Biochemist: The target is the bacterial enamine deaminase RidA: MYRVAGNNQVLYTPVVAVQTGDHVHIYVSGRTSRLLDGSLAGEGDMRAQLRLTCENVGKALAGVGATFADVVRTNTYATDLDAYYRCVDERAKFFTDPLPTSTVVGVTRLAMPGMLVEIEVEAIIEPERLRVEG

The starting antibody Fv, numbered sequentially along each chain, is: VH: EVQLVESGGGLVQPGGSLRLSCAASGYTFSDHLINWVRQAPGKGLEWVGWIFPKYGNKTYAADFKRRFTFSLDTSKSTAYLQMNSLRAEDTAVYYCAKDYYTEDESSNALDVWGQGTLVTVSS VL: DIQMTQSPSSLSASVGDRVTITCSASQDIYDVLNWYQQKPGKAPKVLIYFADKLMSGVPSRFSGSGSGTDFTLTISSLQPEDFATYYCQQDYGTKSTFGQGTKVEIK

Computed backbone of the complex, before any changes:
């Protein structure tokens, strides 16, 4: 089992990778449009937040040797589903064939004021592709 | 100046193969989708698909999925369209085009196009 | 796949006329629709994105409207350089589709 260390005092692990036989299952904690300094980018702008959220998912995957093509499951949480669905072309740039399984639900609020969308993912890769620091 | 230049078109027999190139300059290649769009003589525009250079992911229109493949050479800021098992109906001008993405806007609208390269599939 | 149907397929108009072109989607695409102009022998040029946003450098006589399934491109006062073929394109979801085109001809 491999755990990616957080950059700050966190209540959760950003990425966990678990090897079972000849597969590695990767769990990525929910990503948002949060920048490295903890501030939120794209306030009031679902399209900007969705793109940045997907880019942050990509960074988390790349950090362990995975790509978007390895993603098998997404869960998406949005504060305004109509605004989200107006912007799904942004998501479609990242999650392409073979498409992952997907759940999208509306929520009252996310963990930080101004967060409009959050995406968590699971991916599966071959063990030889796994990158670990440590 | 943002510029896209297609090359590699020509005459090819049915069943043949051809690789088109799309050389990009004047912008950050990795940040923008490269779309391929074709137009048969006297006909409308037909979307072939796109590739996202930053991540390598791709989407194809259903009709091209088996016969056409996108690839990249990021060191040359160049996208490729490999066409196999060519048919007469593949005769068209092939364009590459980039999406509209700025500090203020993100859209899939195709704001810069190449001049196109003609592919003729004829026996 | 989302089908895009343009109407009319062609029209004839005089300089100064108001021209309207419509585009219908087979399902809801919200406002994720672009309009392009193409002149013979040239690559297409984008006019409008997100149904009603004018691309920089495009004359203000062009406007777009609509959302959901029905969209309209309007040229308020047709100029000689506007005789061209116009295409709508949906970008909703994973795959894109163009309409069949509308040819605007001199009357």
């Amino acid at each position: 089992m491999y755990r990616v260390a957080g950059n700050n005092q966190v209540l959760y692990t950003p990425v966990v990778a678990v090897q079972t036989g000849d597969h590695v299952h990767i769990y990525v904690s929910g990503r948002t449009s949060r920048l490295l300094d903890g501030s939120l980018a794209g306030e009031g702008d679902m399209r900007a937040q969705l793109r940045l959220t997907c880019e942050n998912v990509g960074k988390a995957l790349a950090g362990v040797g995975a790509t978007f093509a390895d993603v098998v499951r997404t869960n998406t949480y949005a504060t305004d589903l109509d605004a989200y669905y107006r912007c799904v072309d942004e998501r479609a740039k990242f999650f392409t064939d073979p498409l992952p399984t997907s759940t999208v639900v509306g929520v009252t609020r996310l963990a930080m004021p101004g967060m409009l969308v959050e995406i968590e993912v699971e991916a599966i890769i071959e063990p030889e592709r796994l990158r670990v620091e440590g | 100046e943002v510029q896209l230049v297609e090359s590699g078109g020509g005459l090819v027999q049915p069943g043949g193969s051809l690789r088109l190139s799309c050389a990009a300059s004047g912008y950050t290649f990795s940040d923008h989708l490269i779309n391929w769009v074709r137009q048969a003589p006297g006909k409308g525009l037909e979307w072939v698909g796109w590739i996202f250079p930053k991540y390598g992911n791709k989407t194809y229109a259903a009709d091209f999925k088996r016969r056409f493949t996108f690839s990249l050479d990021t060191s040359k800021s160049t996208a490729y369209l490999q066409m196999n098992s060519l048919r007469a109906e593949d005769t068209a001008v092939y364009y590459c085009a980039k999406d509209y993405y700025t500090e203020d806007e993100s859209s899939n609208a195709l704001d810069v196009w190449g001049q196109g390269t003609l592919v003729t599939v004829s026996s | 796949d989302i089908q895009m149907t343009q109407s009319p397929s062609s029209l004839s108009a005089s300089v100064g006329d108001r021209v309207t072109i419509t585009c219908s989607a087979s399902q809801d695409i919200y406002d994720v629709l672009n309009w392009y102009q193409q002149k013979p022998g040239k690559a297409p040029k984008v006019l409008i994105y997100f149904a009603d946003k004018l691309m920089s450098g495009v004359p203000s006589r062009f406007s777009g409207s609509g959302s959901g399934t029905d969209f309209t491109l309007t040229i308020s006062s047709l100029q000689p350089e506007d005789f061209a073929t116009y295409y709508c394109q949906q970008d909703y979801g994973t795959k894109s589709t163009f309409g069949q085109g509308t040819k605007v001809e001199i009357k």

Structural biologist: All the structures and binding changes here are computed, and none is confirmed by measurement.

Biochemist: What happens with heavy-chain F52L + Y101K?

Structural biologist: Predicted binding is weaker, so the starting design stays the parent. There, Phe52 in CDR-H2 lies against target Lys93 and Phe94, and Tyr101 in CDR-H3 against target Arg51. The mutant cannot be placed reliably, so its contacts are unknown. Losing two broad rings may cost surface contact, but I can't divide the blame.

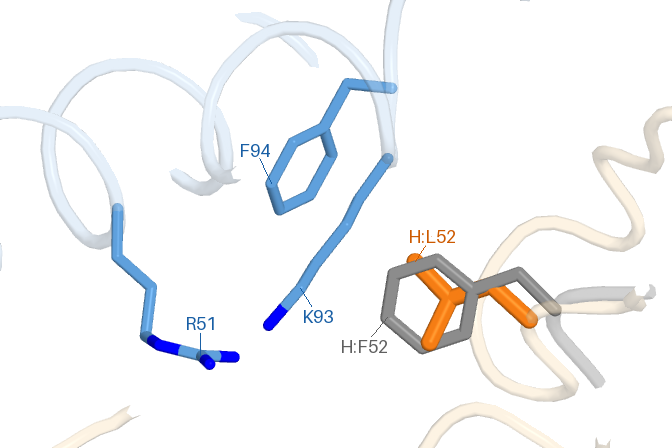
Heavy-chain F52L near target Arg51, Lys93 and Phe94, with the old side chain gray, the new one orange and target residues blue. The close-ups each come from a single predicted structure, whose polar contacts are dashed; the text counts only contacts that most of the models share.

Biochemist: And heavy-chain Y101E alone?

Structural biologist: The modelled interaction gets much weaker, with no trustworthy bound structure. Replacing the ring beside target Arg51 with an acid might seem to offer a salt bridge, but target Glu55 is also nearby. Repulsion from it, or the cost of stripping water from a carboxylate, could outweigh that attraction.

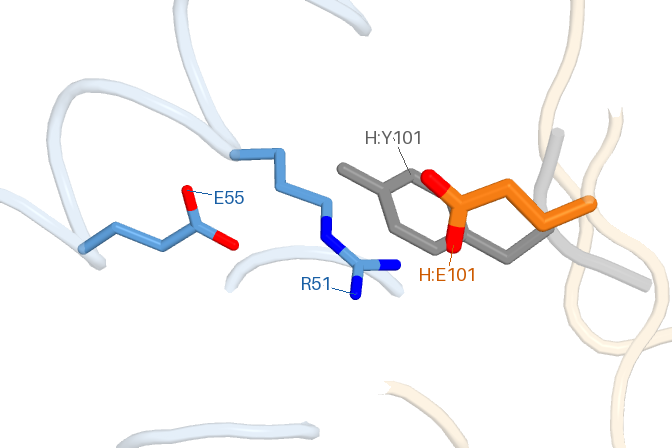
Heavy-chain Y101E laid onto the parent's pose, with target Arg51 and Glu55.

Biochemist: How does heavy-chain Y55M + D99Q fare?

Structural biologist: Predicted binding is far weaker, and the mutant's position on the target is uncertain. In the parent, Tyr55 in CDR-H2 rests on target Phe68 and Phe94, while Asp99 in CDR-H3 only grazes target Lys93. Flexible methionine may suit that aromatic patch less than a flat ring, though removing the acid could matter too.

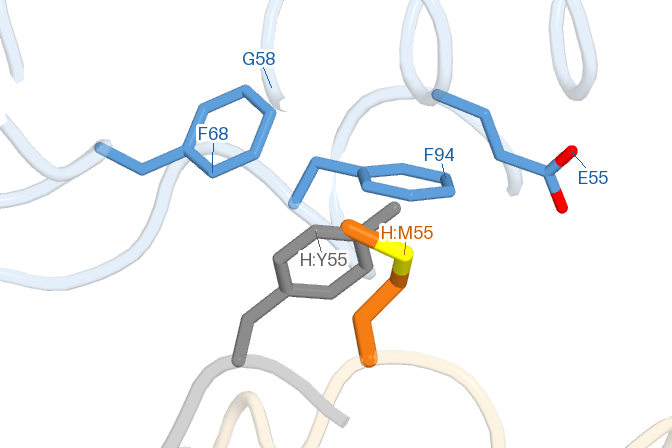
Heavy-chain Y55M with target Glu55, Gly58, Phe68 and Phe94.

Biochemist: What about heavy-chain N108W + light-chain G93Y?

Structural biologist: Predicted binding is stronger, and this becomes the parent. Heavy-chain Asn108 in CDR-H3 hydrogen-bonds to target Lys93; tryptophan instead spreads across target Arg51, Glu90 and Lys93 and hydrogen-bonds to Glu90. Its large ring plausibly suits the carbon stems of these charged residues. Light-chain position 93 in CDR-L3 is marginal either way: glycine brushes target Val88, Asp89 and Ala92, and tyrosine only Ala92.

Its light-chain neighbours gain contacts, however. Asp91 forms a salt bridge with target Lys93, Tyr92 hydrogen-bonds to the backbone of target Tyr85, and Thr94 meets target Thr96. Heavy-chain Trp50 and Phe52 lose touch with target Ala92 and Lys93, respectively. Either change could contribute to the gain.

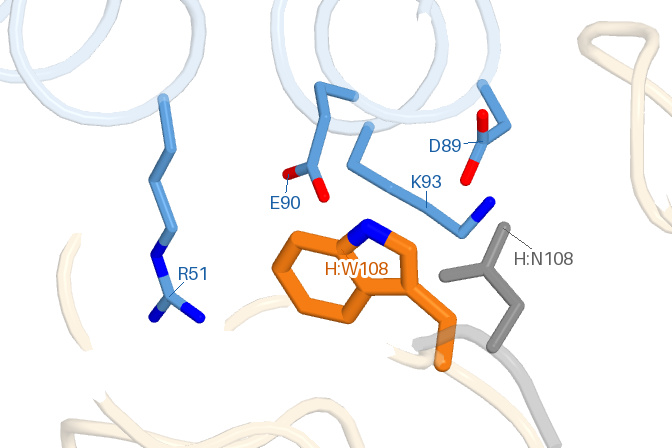
Heavy-chain N108W with target Arg51, Asp89, Glu90 and Lys93.

Biochemist: What does heavy-chain Y55P do?

Structural biologist: It makes the modelled interaction much weaker, leaving no dependable pose. The parent's tyrosine covers target Glu55, Gly58, Phe68 and Phe94. Proline probably cannot span that surface, and its constrained backbone may distort the loop.

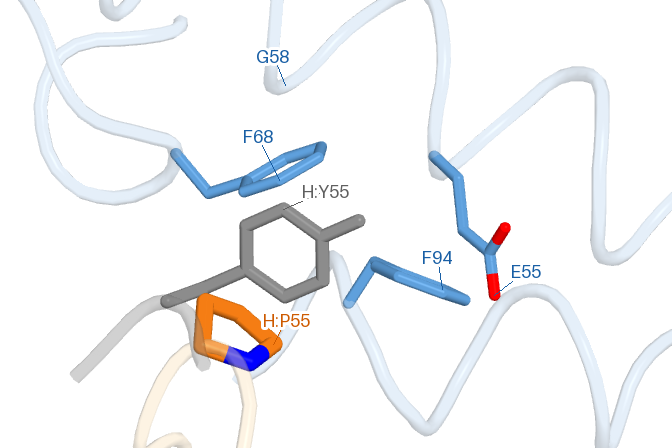
Heavy-chain Y55P with target Glu55, Gly58, Phe68 and Phe94.

Biochemist: Suppose we take heavy-chain W108N + light-chain Y92F?

Structural biologist: Predicted binding is weaker. The restored heavy-chain Asn108 hydrogen-bonds to target Asp89 and Lys93 but lacks tryptophan's broad coverage. Light-chain Phe92 still sits against target Tyr85 and Val88, without the backbone hydrogen bond. The salt bridge from light-chain Asp91 to target Lys93 also goes, although one appears between heavy-chain Lys54 and target Glu55. I suspect the missing tryptophan, but the pair doesn't isolate it.

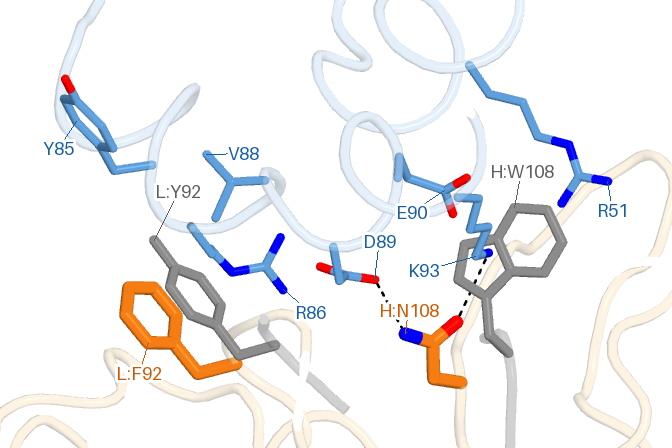
Heavy-chain W108N + light-chain Y92F with target Arg51, Tyr85, Arg86, Val88, Asp89, Glu90 and Lys93.

Biochemist: And heavy-chain Y101N + light-chain Y92V?

Structural biologist: The modelled interaction is about the same, so the parent stays. Heavy-chain Asn101 keeps contact with target Arg51 and adds a hydrogen bond to it. Light-chain Val92 loses tyrosine's hold on target Tyr85 and only skims Val88, Asp89 and Ala92. A gain may offset a loss, or both may matter little.

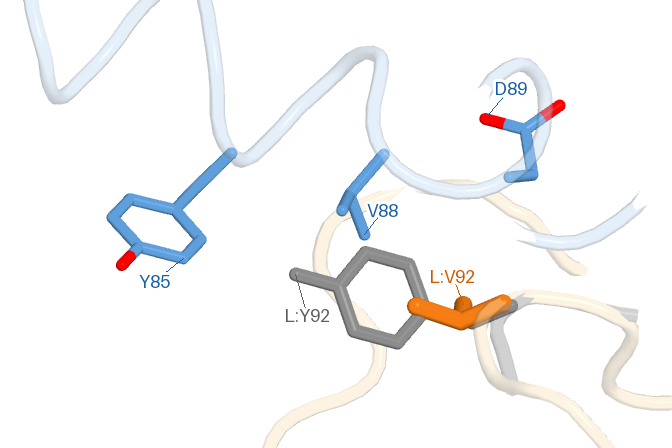
Light-chain Y92V with target Tyr85, Val88 and Asp89.

Biochemist: In CDR-L1, what comes of light-chain Y30W + V32R?

Structural biologist: Much weaker predicted binding. The parent's Tyr30 leans on target Tyr85 and Arg86, and its Val32 on target Asp89. Arginine could in principle pair with that acid, but no reliable arrangement emerges. Both replacements are larger, so crowding is possible, as is repulsion from target Arg86.

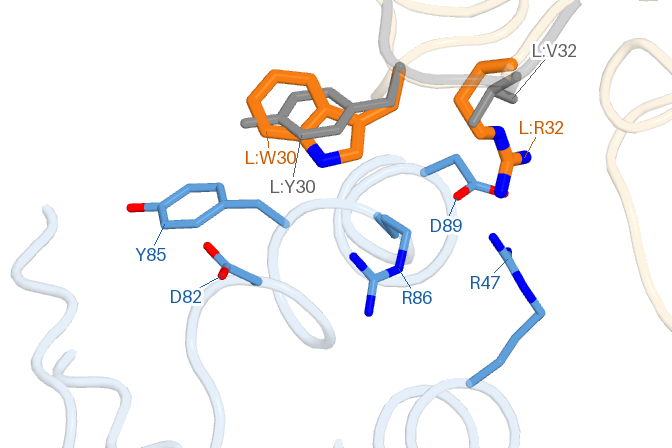
Light-chain Y30W + V32R laid onto the parent's pose, with target Arg47, Asp82, Tyr85, Arg86 and Asp89.

Biochemist: How about heavy-chain D31W + Y101H?

Structural biologist: Predicted binding is essentially unchanged, and neither change is kept. Position 31 in CDR-H1 hydrogen-bonds to target Arg51 through its own backbone, which tryptophan does just as aspartate does. His101 stays against that arginine, like tyrosine, and adds a hydrogen bond without an evident net benefit.

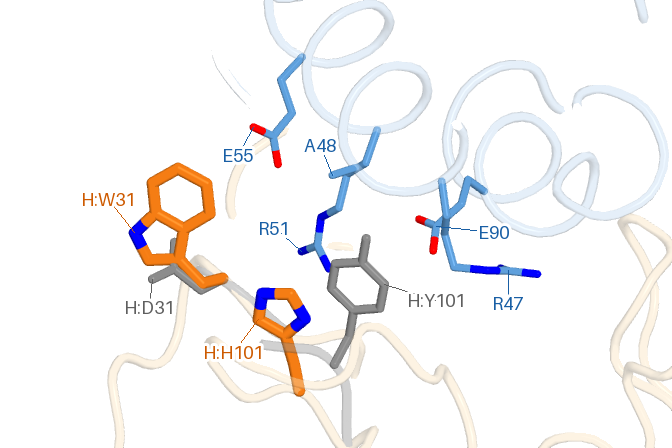
Heavy-chain D31W + Y101H with target Arg47, Ala48, Arg51, Glu55 and Glu90.

Biochemist: What follows from heavy-chain L33N + Y55F?

Structural biologist: The modelled interaction holds about level, so the parent remains. Leu33 in CDR-H1 presses against target Lys93, which the polar asparagine hardly reaches. Phe55 covers the same patch as tyrosine, plus target Lys59. Heavy-chain Lys54 gains a salt bridge to target Glu55, and heavy-chain Trp108 reaches target Phe94. The changes might be cancelling each other.

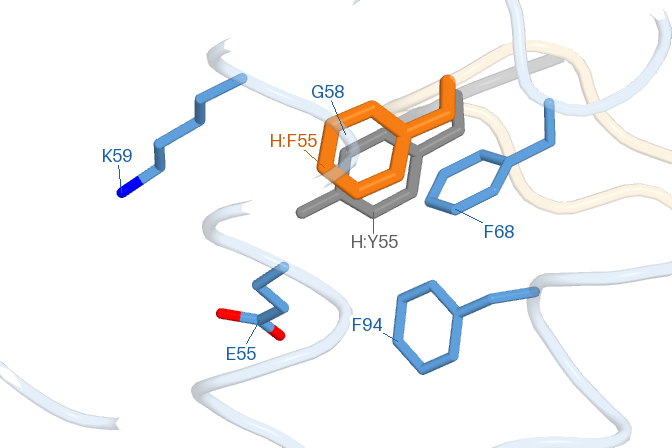
Heavy-chain Y55F with target Glu55, Gly58, Lys59, Phe68 and Phe94.

Biochemist: And heavy-chain Y55L + light-chain Y92G?

Structural biologist: Here predicted binding is weaker. Heavy-chain Leu55 retains target Gly58, Phe68 and Phe94 but loses Glu55. Light-chain Gly92 gives up the ring and its hydrogen bond to target Tyr85, and light-chain Tyr30 shifts from target Tyr85 and Arg86 to Val88. The heavy-chain Lys54 salt bridge appears again, as does a hydrogen bond from light-chain Thr94 to the backbone of target Ala92. These apparently fail to make up for shrinking both side chains.

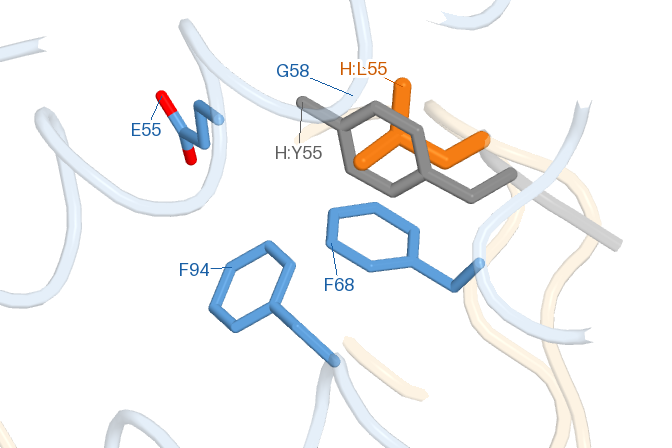
Heavy-chain Y55L with target Glu55, Gly58, Phe68 and Phe94.

Biochemist: What does heavy-chain Y55F do by itself?

Structural biologist: The modelled interaction gets stronger, making this the parent. Phenylalanine contacts target Glu55, Gly58, Phe68 and Phe94, just as tyrosine does, so this largely nonpolar patch may prefer a ring with no hydroxyl to bury. Light-chain Thr94 loses target Thr96. Heavy-chain Lys54 pairs with target Glu55, but that also happens in mutants with weaker predicted binding, so it is unlikely to be the whole explanation. The result also suggests that heavy-chain L33N masks this benefit when the two are combined.

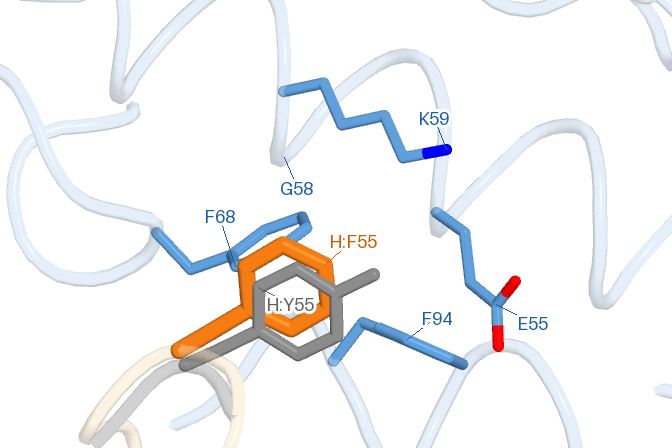
Heavy-chain Y55F with target Glu55, Gly58, Lys59, Phe68 and Phe94.

Biochemist: What about heavy-chain Y101R + light-chain D91F?

Structural biologist: Predicted binding is stronger, and both changes pass into the parent. Light-chain position 91 trades its salt bridge with target Lys93 for a ring lying along that lysine and a hydrogen bond from its own backbone. Heavy-chain Trp108 gains a hydrogen bond to the backbone of target Asp89, and light-chain Thr94 regains target Thr96, while heavy-chain Asp31 loses its bond to target Arg51.

Heavy-chain Arg101 lies against target Arg51, as tyrosine does, now bringing like charges together. Arginines can stack, and nearby target Glu55 may soften the repulsion. Better enclosure of target Lys93 could explain the gain, but neither change appears alone.

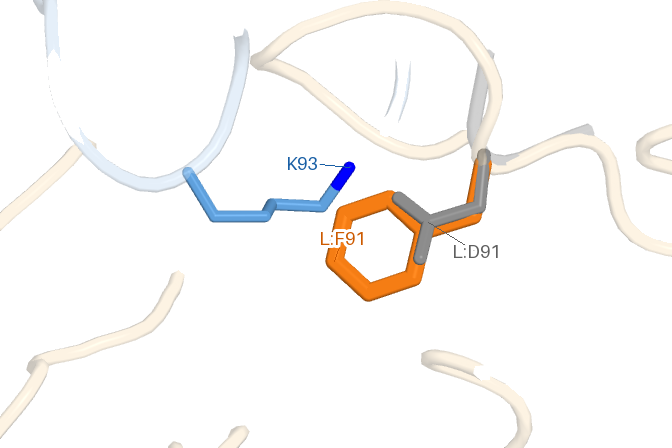
Light-chain D91F with target Lys93.

Biochemist: And heavy-chain K54Y + light-chain F91E?

Structural biologist: The modelled interaction gets weaker, and the parent stands. Heavy-chain Tyr54 exchanges the salt bridge to target Glu55 for contact with target Lys59, although heavy-chain Arg101 now pairs with that glutamate. Light-chain Glu91 only brushes target Asp89 and Lys93, losing the ring's contact and the backbone hydrogen bond. Heavy-chain Trp108 also lets go of target Asp89, and light-chain Tyr30 of target Tyr85. This fits a preference for a ring at light-chain 91, though either change could be responsible.

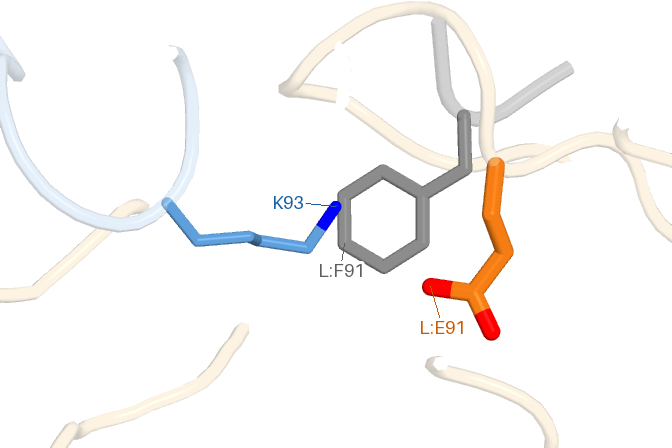
Light-chain F91E with target Lys93.

Biochemist: Which design is best overall?

Structural biologist: The one carrying heavy-chain Y55F + Y101R + N108W and light-chain D91F + G93Y. Its predicted binding is far stronger than the starting design's, and its interface is modelled with confidence.

Its sequence is: VH: EVQLVESGGGLVQPGGSLRLSCAASGYTFSDHLINWVRQAPGKGLEWVGWIFPKFGNKTYAADFKRRFTFSLDTSKSTAYLQMNSLRAEDTAVYYCAKDYRTEDESSWALDVWGQGTLVTVSS VL: DIQMTQSPSSLSASVGDRVTITCSASQDIYDVLNWYQQKPGKAPKVLIYFADKLMSGVPSRFSGSGSGTDFTLTISSLQPEDFATYYCQQFYYTKSTFGQGTKVEIK

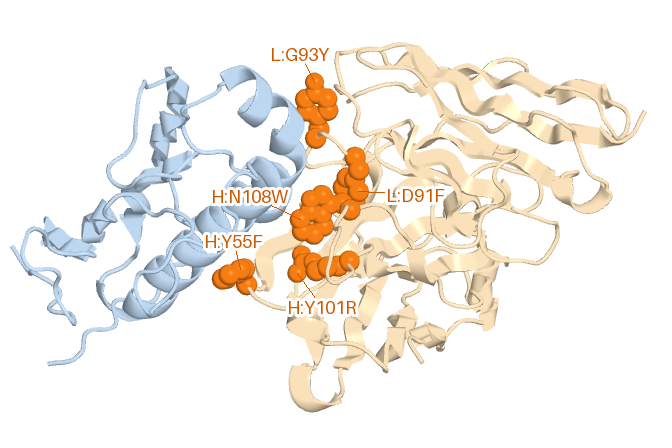
The whole final complex, with the target pale blue, the binder pale orange and side chains that differ from the start as orange spheres.

Biochemist: So what does this target want from a binder?

Structural biologist: The predictions favor broad rings laid over a charged, mostly helical surface. The clearest case is phenylalanine at heavy-chain 55, against target Phe68 and Phe94. Around target Lys93 they favor leucine at heavy-chain 33 and, with evidence only from paired changes, tryptophan at heavy-chain 108 and phenylalanine at light-chain 91.

In support, heavy-chain Trp50 and Phe52 cover target Lys93, Phe94 and Thr96, heavy-chain Asn57 hydrogen-bonds to the target backbone there, and heavy-chain Lys54 pairs with target Glu55. Light-chain Tyr30 and Tyr92 cover target Tyr85, Arg86 and Val88. Beside target Arg51, heavy-chain 101 appears to accept tyrosine, asparagine, histidine or arginine.

The predictions argue against glutamate at heavy-chain 101, proline at heavy-chain 55, and enlarging light-chain 30 and 32 together. Methionine or leucine at heavy-chain 55 and glutamate at light-chain 91 also look unfavorable, though each comes with a second change. Simply placing an opposite charge beside a charged target residue is no guarantee of stronger predicted binding.